The target is UPF0180 protein BPUM_1317 from Bacillus pumilus.

Target sequence: MTRIGVEPSLSDVEELLKQKGYDVVRIQNEQQMDQCDCYVVTGLDSNVLGISDTTTKASVITASGMTADEICQEVEQRVQ

Starting binder: SLLAEAKRLGKKEGVRFLEKERARMEVMLLLRYKKMRREREKELKKQGKSKKERKRQKKIDLKEYKRKLEKMEKEFEEMIKEVKQ

Predicted structure:
Amino acid sequence: MTRIGVEPSLSDVEELLKQKGYDVVRIQNEQQMDQCDCYVVTGLDSNVLGISDTTTKASVITASGMTADEICQEVEQRVQ
Amino acid sequence: SLLAEAKRLGKKEGVRFLEKERARMEVMLLLRYKKMRREREKELKKQGKSKKERKRQKKIDLKEYKRKLEKMEKEFEEMIKEVKQ
Repeated sequence: MTRIGVEPSLSDVEELLKQKGYDVVRIQNEQQMDQCDCYVVTGLDSNVLGISDTTTKASVITASGMTADEICQEVEQRVQ
Repeated sequence: SLLAEAKRLGKKEGVRFLEKERARMEVMLLLRYKKMRREREKELKKQGKSKKERKRQKKIDLKEYKRKLEKMEKEFEEMIKEVKQ
């Protein structure tokens, strides 16, 4: 089962992904973080976020400016 | 070690393993940075630091976070290269 890590603040994303049948885990604690197939995080403000520079292109989604539905579509694209 | 585990898995699965560990580590660094920033901003406000002083510290912290990301990316890049031969 595909596992998706979601920051706790994104509860609407968590609910939608669970409805679609994903194994969703909350990523709160950097010390106890499961390996996931994809991560959905809130980013920093625009253009200062380091993720756009050097992060894993396929496995990390920054939720800035996206609806929950858009995020779920992106997750589906990335985990195939 | 991560490299030893990746080598045990073989080229294809070893690279996949390292890419997933890289993503996990990148998210760990981001969450650690965000937590540290919240705590530092709260402390600076308690100390009466001005908005200008707090913005300066934010820039310093961001630069350090980016440095840690770059170092981690290089380490994973080297491990992936070694697994691919």

All structures and outcomes here are computed predictions, not binding measurements.

## Variant 1

Binder Met28 touches target Glu30 and Met33; Lys34 engages target Glu7, Thr42 and Leu44; Lys58 and Leu62 meet target Asp45 and Val48. What do M28H, K34T, K58Y and L62I do?

Prediction: They are strongly deleterious, leaving no reliable binding mode. Removing two salt-bridging lysines may be responsible.

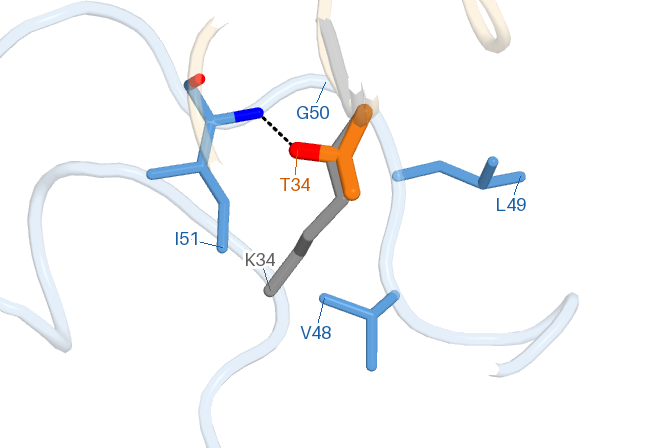
K34T near target Val48 to Ile51, with the overlaid old side chain gray, the new orange and the target blue. The close-ups each come from a single predicted structure, whose polar contacts are dashed; the text counts only contacts that most of the models share.

## Variant 2

Binder Lys20 pairs with target Asp37, and Arg24 hydrogen-bonds to target Met33's backbone. What about K20R and R24K, with peripheral K51T and E73K?

Prediction: The set is deleterious. Lys24 pairs with target Asp34, but the binder shifts and loses the Met33 hydrogen bond, possibly a poor trade.

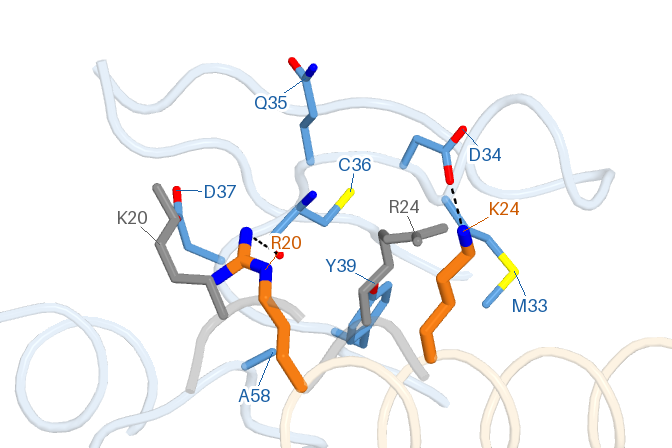
R24K and K20R beside target Met33, Asp34 and Asp37.

## Variant 3

Binder Ala23 rests against target Tyr39 and Thr56, and Lys58 pairs with target Asp45. How do A23W and K58Y fare, alongside R22L and K66T at the rim?

Prediction: The effect is strongly deleterious, and docking becomes uncertain. Tryptophan may be too large for alanine's space.

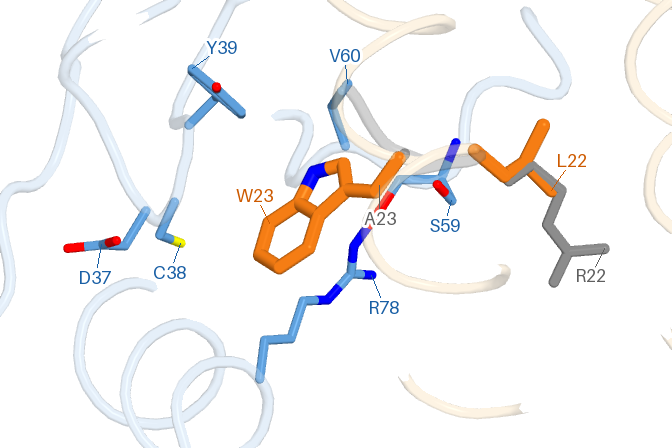
A23W and R22L, old binder overlaid, near target Tyr39 and Val60.

## Variant 4

Binder Glu21 and Arg24 contact target Gln35, Leu30 covers target Val41 and Leu44, and Glu73 grazes target Thr55. What follows from E21N, R24W, L30V and E73K?

Prediction: This variant is strongly deleterious. With no dependable complex to inspect, the cause stays unresolved.

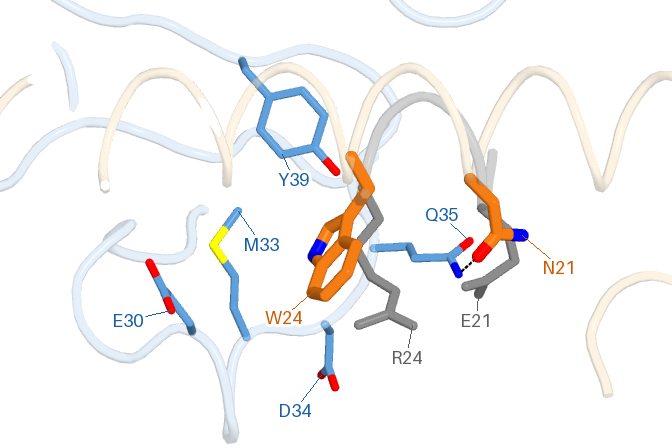
R24W and E21N near target Met33 and Gln35.

## Variant 5

Binder Arg32 lies against target Glu30. Does R32K matter?

Prediction: It is neutral. Lysine keeps the contact and the positive charge, which probably suffices beside this acidic residue.

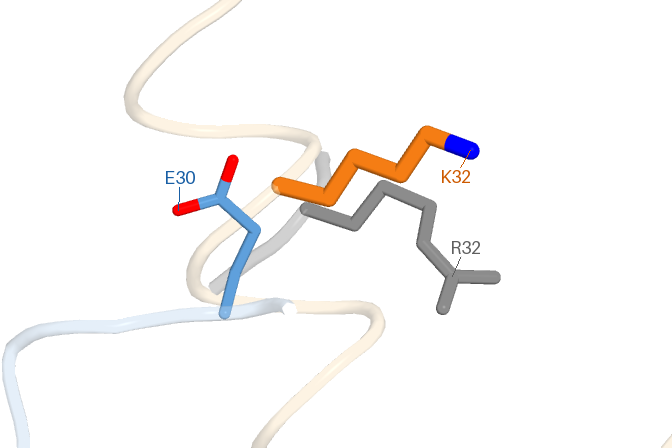
R32K beside target Glu30.

## Variant 6

Binder Met28 leans on target Glu30 and Met33. What happens when M28K adds a charge?

Prediction: The mutation is neutral. Lysine keeps both contacts and reaches target Gln31, its long hydrocarbon stem plausibly standing in for methionine.

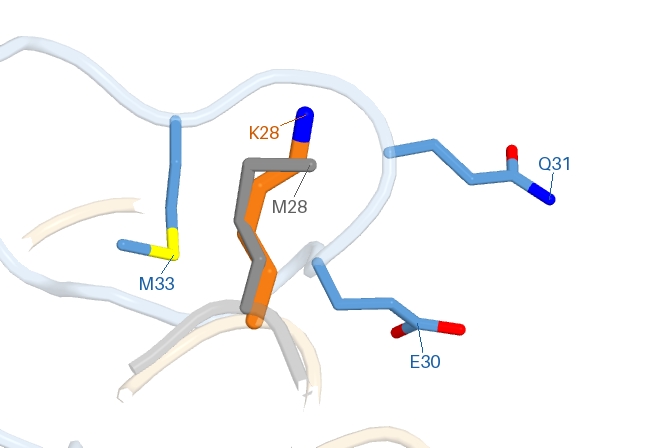
M28K with target Glu30, Gln31 and Met33.

## Variant 7

Binder Ala23, Arg32 and Tyr33 touch target Tyr39, Glu30 and Leu44 respectively, while binder Tyr65 lacks a regular partner. What of A23W, R32E, Y33L and Y65L?

Prediction: Together they are strongly deleterious, with no convincing placement. Crowding at position 23 or repulsion from target Glu30 could contribute.

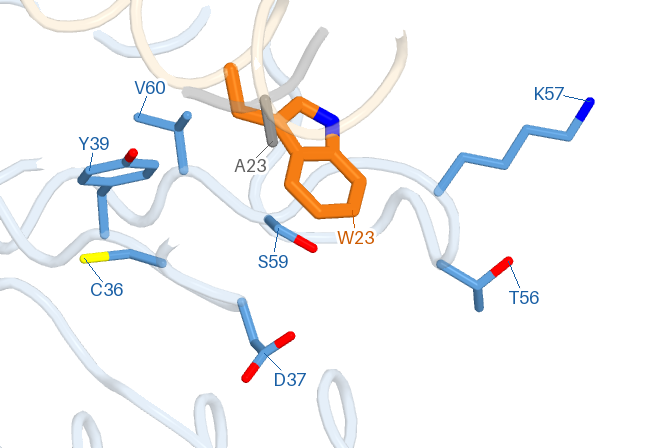
A23W near target Tyr39 and Thr56.

## Variant 8

Binder Arg24 and Glu26 hydrogen-bond to target Met33 and Thr56, while binder Glu19 and Glu73 skim the surface. Where do E19T, R24S, E26T and E73W lead?

Prediction: The result is neutral. Ser24 nearly loses contact, but Thr26 and Trp73 both reach target Ile51, perhaps compensating.

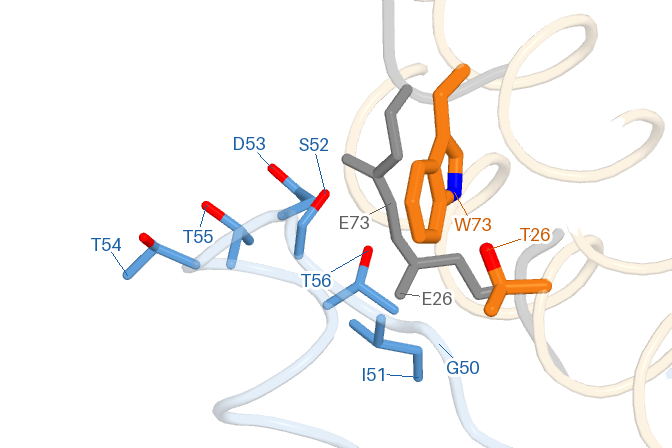
E73W and E26T along target Gly50 to Thr56.

## Variant 9

Binder Val27 sits among target Met33, Tyr39 and Val60, and Lys34 bonds to target Glu7 and Thr42. How do V27M and K34Y compare?

Prediction: The pair is strongly deleterious, yielding no trustworthy complex. Methionine may overfill the hydrophobic site, and tyrosine cannot form lysine's salt bridge.

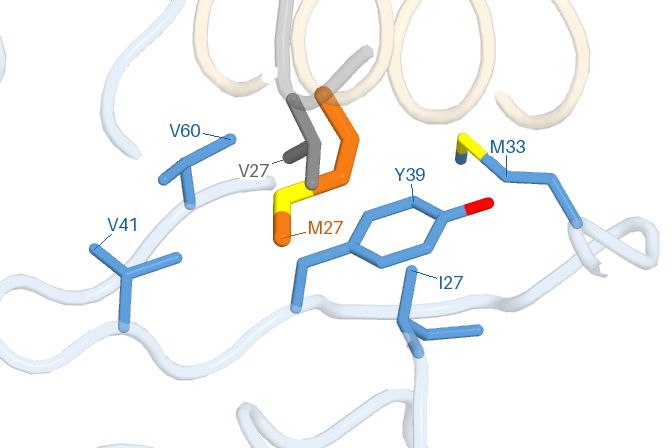
V27M among target Met33, Tyr39 and Val60.

## Variant 10

Binder Leu30 covers target Val41 and Leu44. What does L30Y do?

Prediction: It is slightly beneficial, and this variant replaces the start as the working design. Tyrosine retains both contacts and hydrogen-bonds to target Glu7, Thr42 and the Gly43 backbone. A ring tipped with a hydroxyl seems to suit this hydrophobic patch with polar edges.

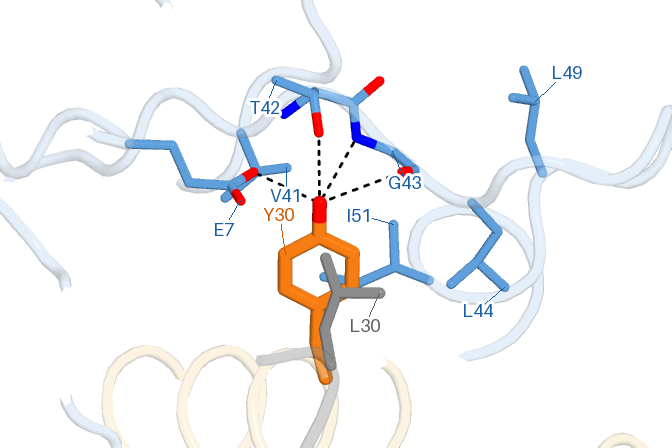
L30Y with target Glu7 and Val41 to Leu44.

## Variant 11

Binder Tyr30 now makes those hydrogen bonds, and Phe17 brushes target Gln35. What if F17H accompanies the reversal Y30L?

Prediction: The combination is neutral, so Tyr30 stays. Leucine loses the bonds but still covers target Val41, Leu44 and Ile51, suggesting that tyrosine's advantage is small.

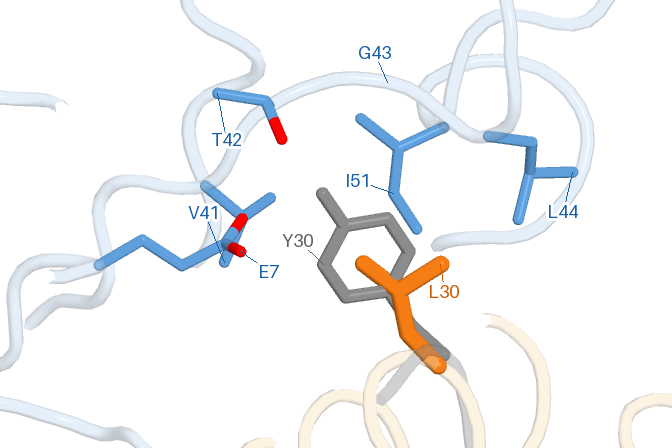
Y30L with target Val41, Leu44 and Ile51.

## Variant 12

Binder Met28 touches target Glu30 and Met33, whereas binder Leu69 now has no lasting contact. Do M28L and L69F change things?

Prediction: They are neutral. Leu28 keeps only target Met33, and Phe69 reaches target Leu49, Gly50 and Ile51. Added contacts need not bring a net gain.

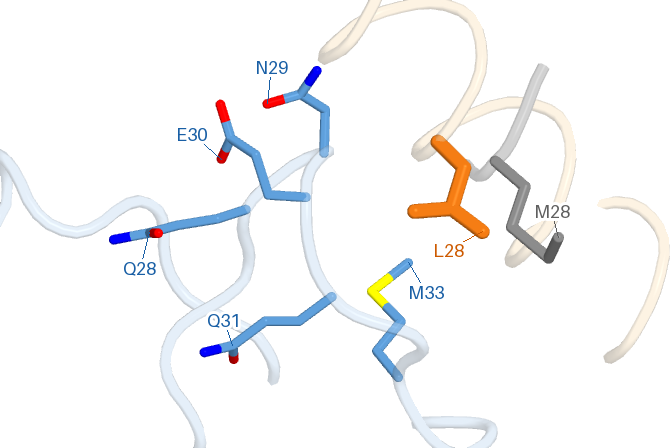
M28L near target Glu30 and Met33.

## Variant 13

Binder Arg24, Val27 and Met28 surround target Met33, and Glu26 touches target Ile51. What comes of R24K, E26A, V27I and M28T?

Prediction: The outcome is strongly deleterious, with the binder's placement unsettled. Reshaping three neighbours of target Met33 may spoil the fit, though no mutation is isolated.

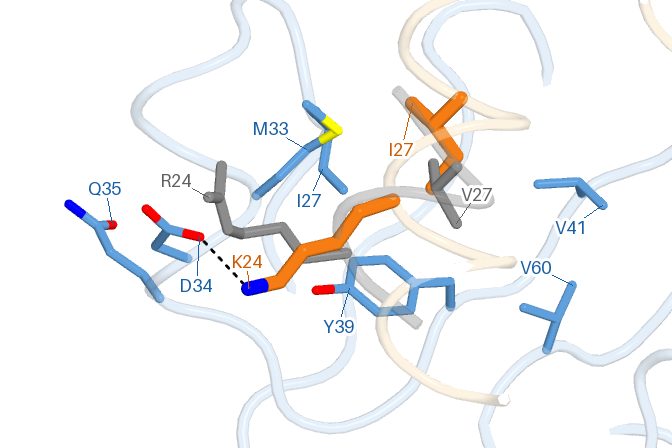
V27I and R24K near target Met33, Tyr39 and Val60.

## Variant 14

Binder Arg24 contacts target Met33 and Gln35, and Met28 spans target Glu30 and Met33. What about R24K with M28S?

Prediction: These are slightly deleterious. Lys24 pairs with target Asp34 but leaves Gln35, and Ser28 no longer reaches target Met33. Thinner packing may outweigh the new salt bridge.

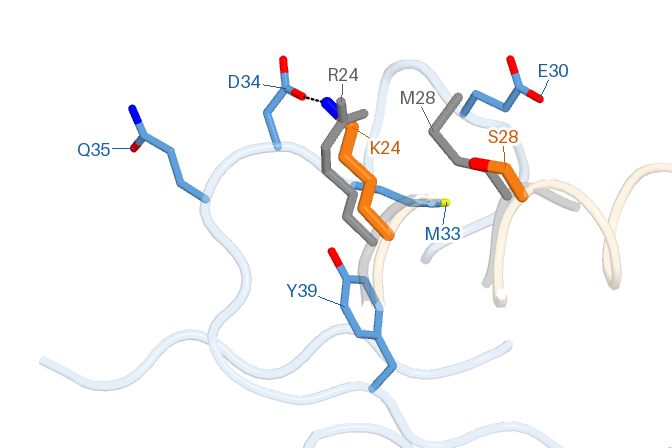
R24K and M28S beside target Glu30, Met33 and Asp34.

## Variant 15

Binder Glu21 and Glu26 meet target Gln35 and Ile51, while binder Lys58 and Lys66 currently lack stable partners. How do E21Q, E26M, K58Q and K66W fare?

Prediction: Their effect is neutral. Gln21 bonds to target Asp34, Met26 adds target Thr56, and Trp66 bonds to target Val48's backbone. Packing lost elsewhere may offset these gains.

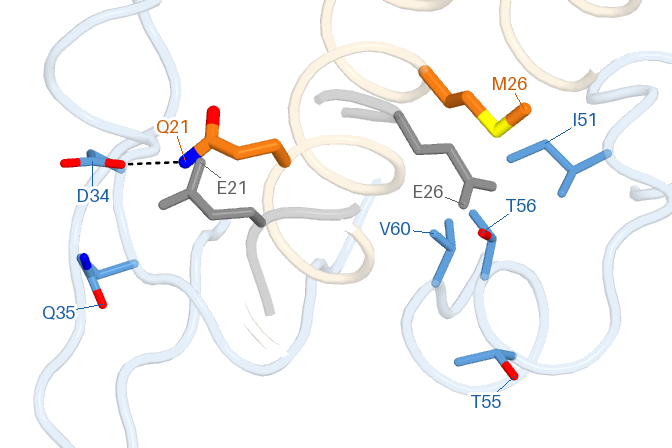
E26M and E21Q with target Asp34, Ile51 and Thr56.

## Variant 16

Binder Tyr65 grazes target Leu44 and Ile51, and binder Leu69 has no consistent contact. What do Y65W and L69N bring?

Prediction: The pair is neutral. Trp65 settles against both target residues, but binder Glu26 and Tyr30 lose target Ile51, so packing may simply be redistributed.

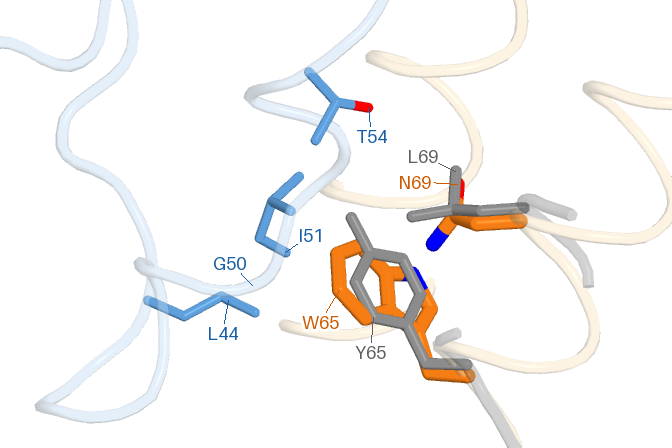
Y65W and L69N near target Leu44 and Ile51.

## Variant 17

Binder Arg24 lies on target Met33 and Gln35, and Glu73 brushes target Thr54 and Thr56. What happens with R24F and E73W?

Prediction: The pair is beneficial and joins the working design. Phe24 spans target Met33, Asp34 and Gln35, while Trp73 meets target Lys57. A flat ring may cover the methionine region better than flexible arginine, though either mutation could supply the gain.

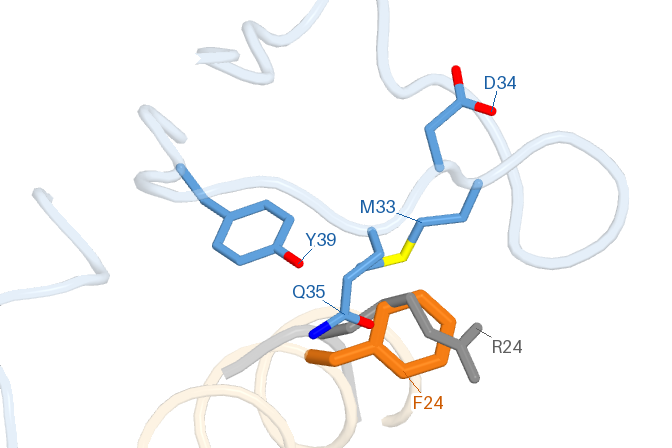
R24F with target Met33, Asp34, Gln35 and Tyr39.

## Variant 18

Binder Ala23 touches target Tyr39, Met28 and Arg32 share target Glu30, and Leu62 skims target Leu44. Where do A23D, M28K, R32K and L62I lead?

Prediction: The set is beneficial, and all four are carried forward. Asp23 hydrogen-bonds to target Ser59's side chain and backbone and touches target Val60. Both lysines contact target Glu30, and Ile62 stays marginal. Since M28K and R32K are each neutral in the starting binder, the short, polar aspartate is the likeliest contributor, though it is never tested alone.

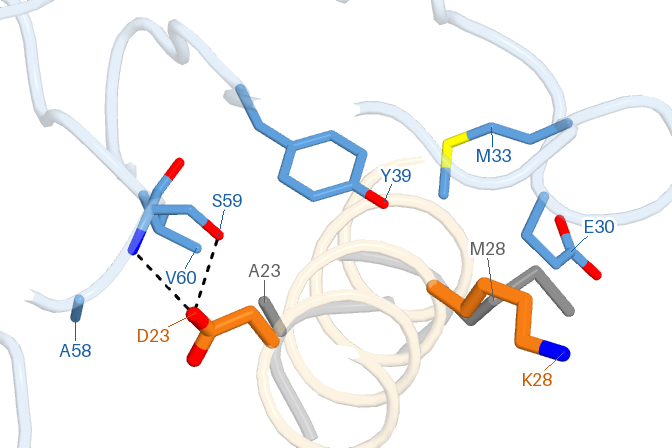
A23D and M28K with target Glu30, Ser59 and Val60.

## Variant 19

Binder Lys32 rests against target Glu30. Does K32H make a difference?

Prediction: It is neutral, so lysine stays. Histidine hydrogen-bonds to target Glu30, while binder Asp23 loses its bond to target Ser59's backbone, perhaps an even exchange.

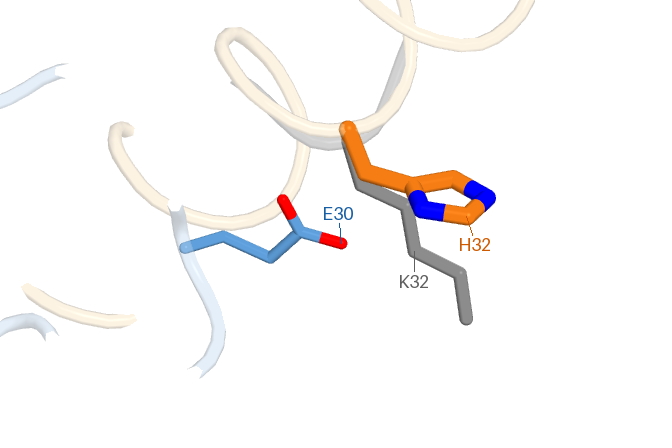
K32H beside target Glu30.

## What the predictions favor

The best design is variant 18, carrying A23D, R24F, M28K, L30Y, R32K, L62I and E73W. Together these are predicted to be strongly beneficial relative to the start.

Final binder: SLLAEAKRLGKKEGVRFLEKERDFMEVKLYLKYKKMRREREKELKKQGKSKKERKRQKKIDIKEYKRKLEKMWKEFEEMIKEVKQ

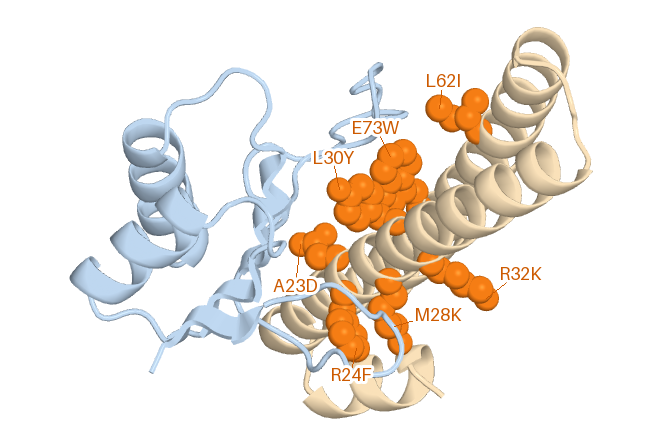
The final complex, with the target pale blue, the binder pale orange and mutated side chains as orange spheres.

The binder's second helix carries most of the modelled interface. The predictions favor a hydrophobic centre, with aromatic Phe24 and compact Val27 against target Met33 and Tyr39, and Leu31 against target Ile27. Polar groups flank it: binder Asp23 bonds to target Ser59, while binder Lys34 and Tyr30 bond to target Glu7 and Thr42. Leucine serves nearly as well at position 30.

Binder positions 28 and 32, beside target Glu30, are more permissive, and lysine suits both. The third helix adds packing on target Leu44 and Ile51, where Trp73 lies in the final model, although extra aromatic contacts from this helix often bring no net gain.

The predictions argue against tryptophan at binder position 23, lysine at 24, enlarging Val27 and replacing Lys34. Each caution rests on variants with several mutations, so none is established on its own.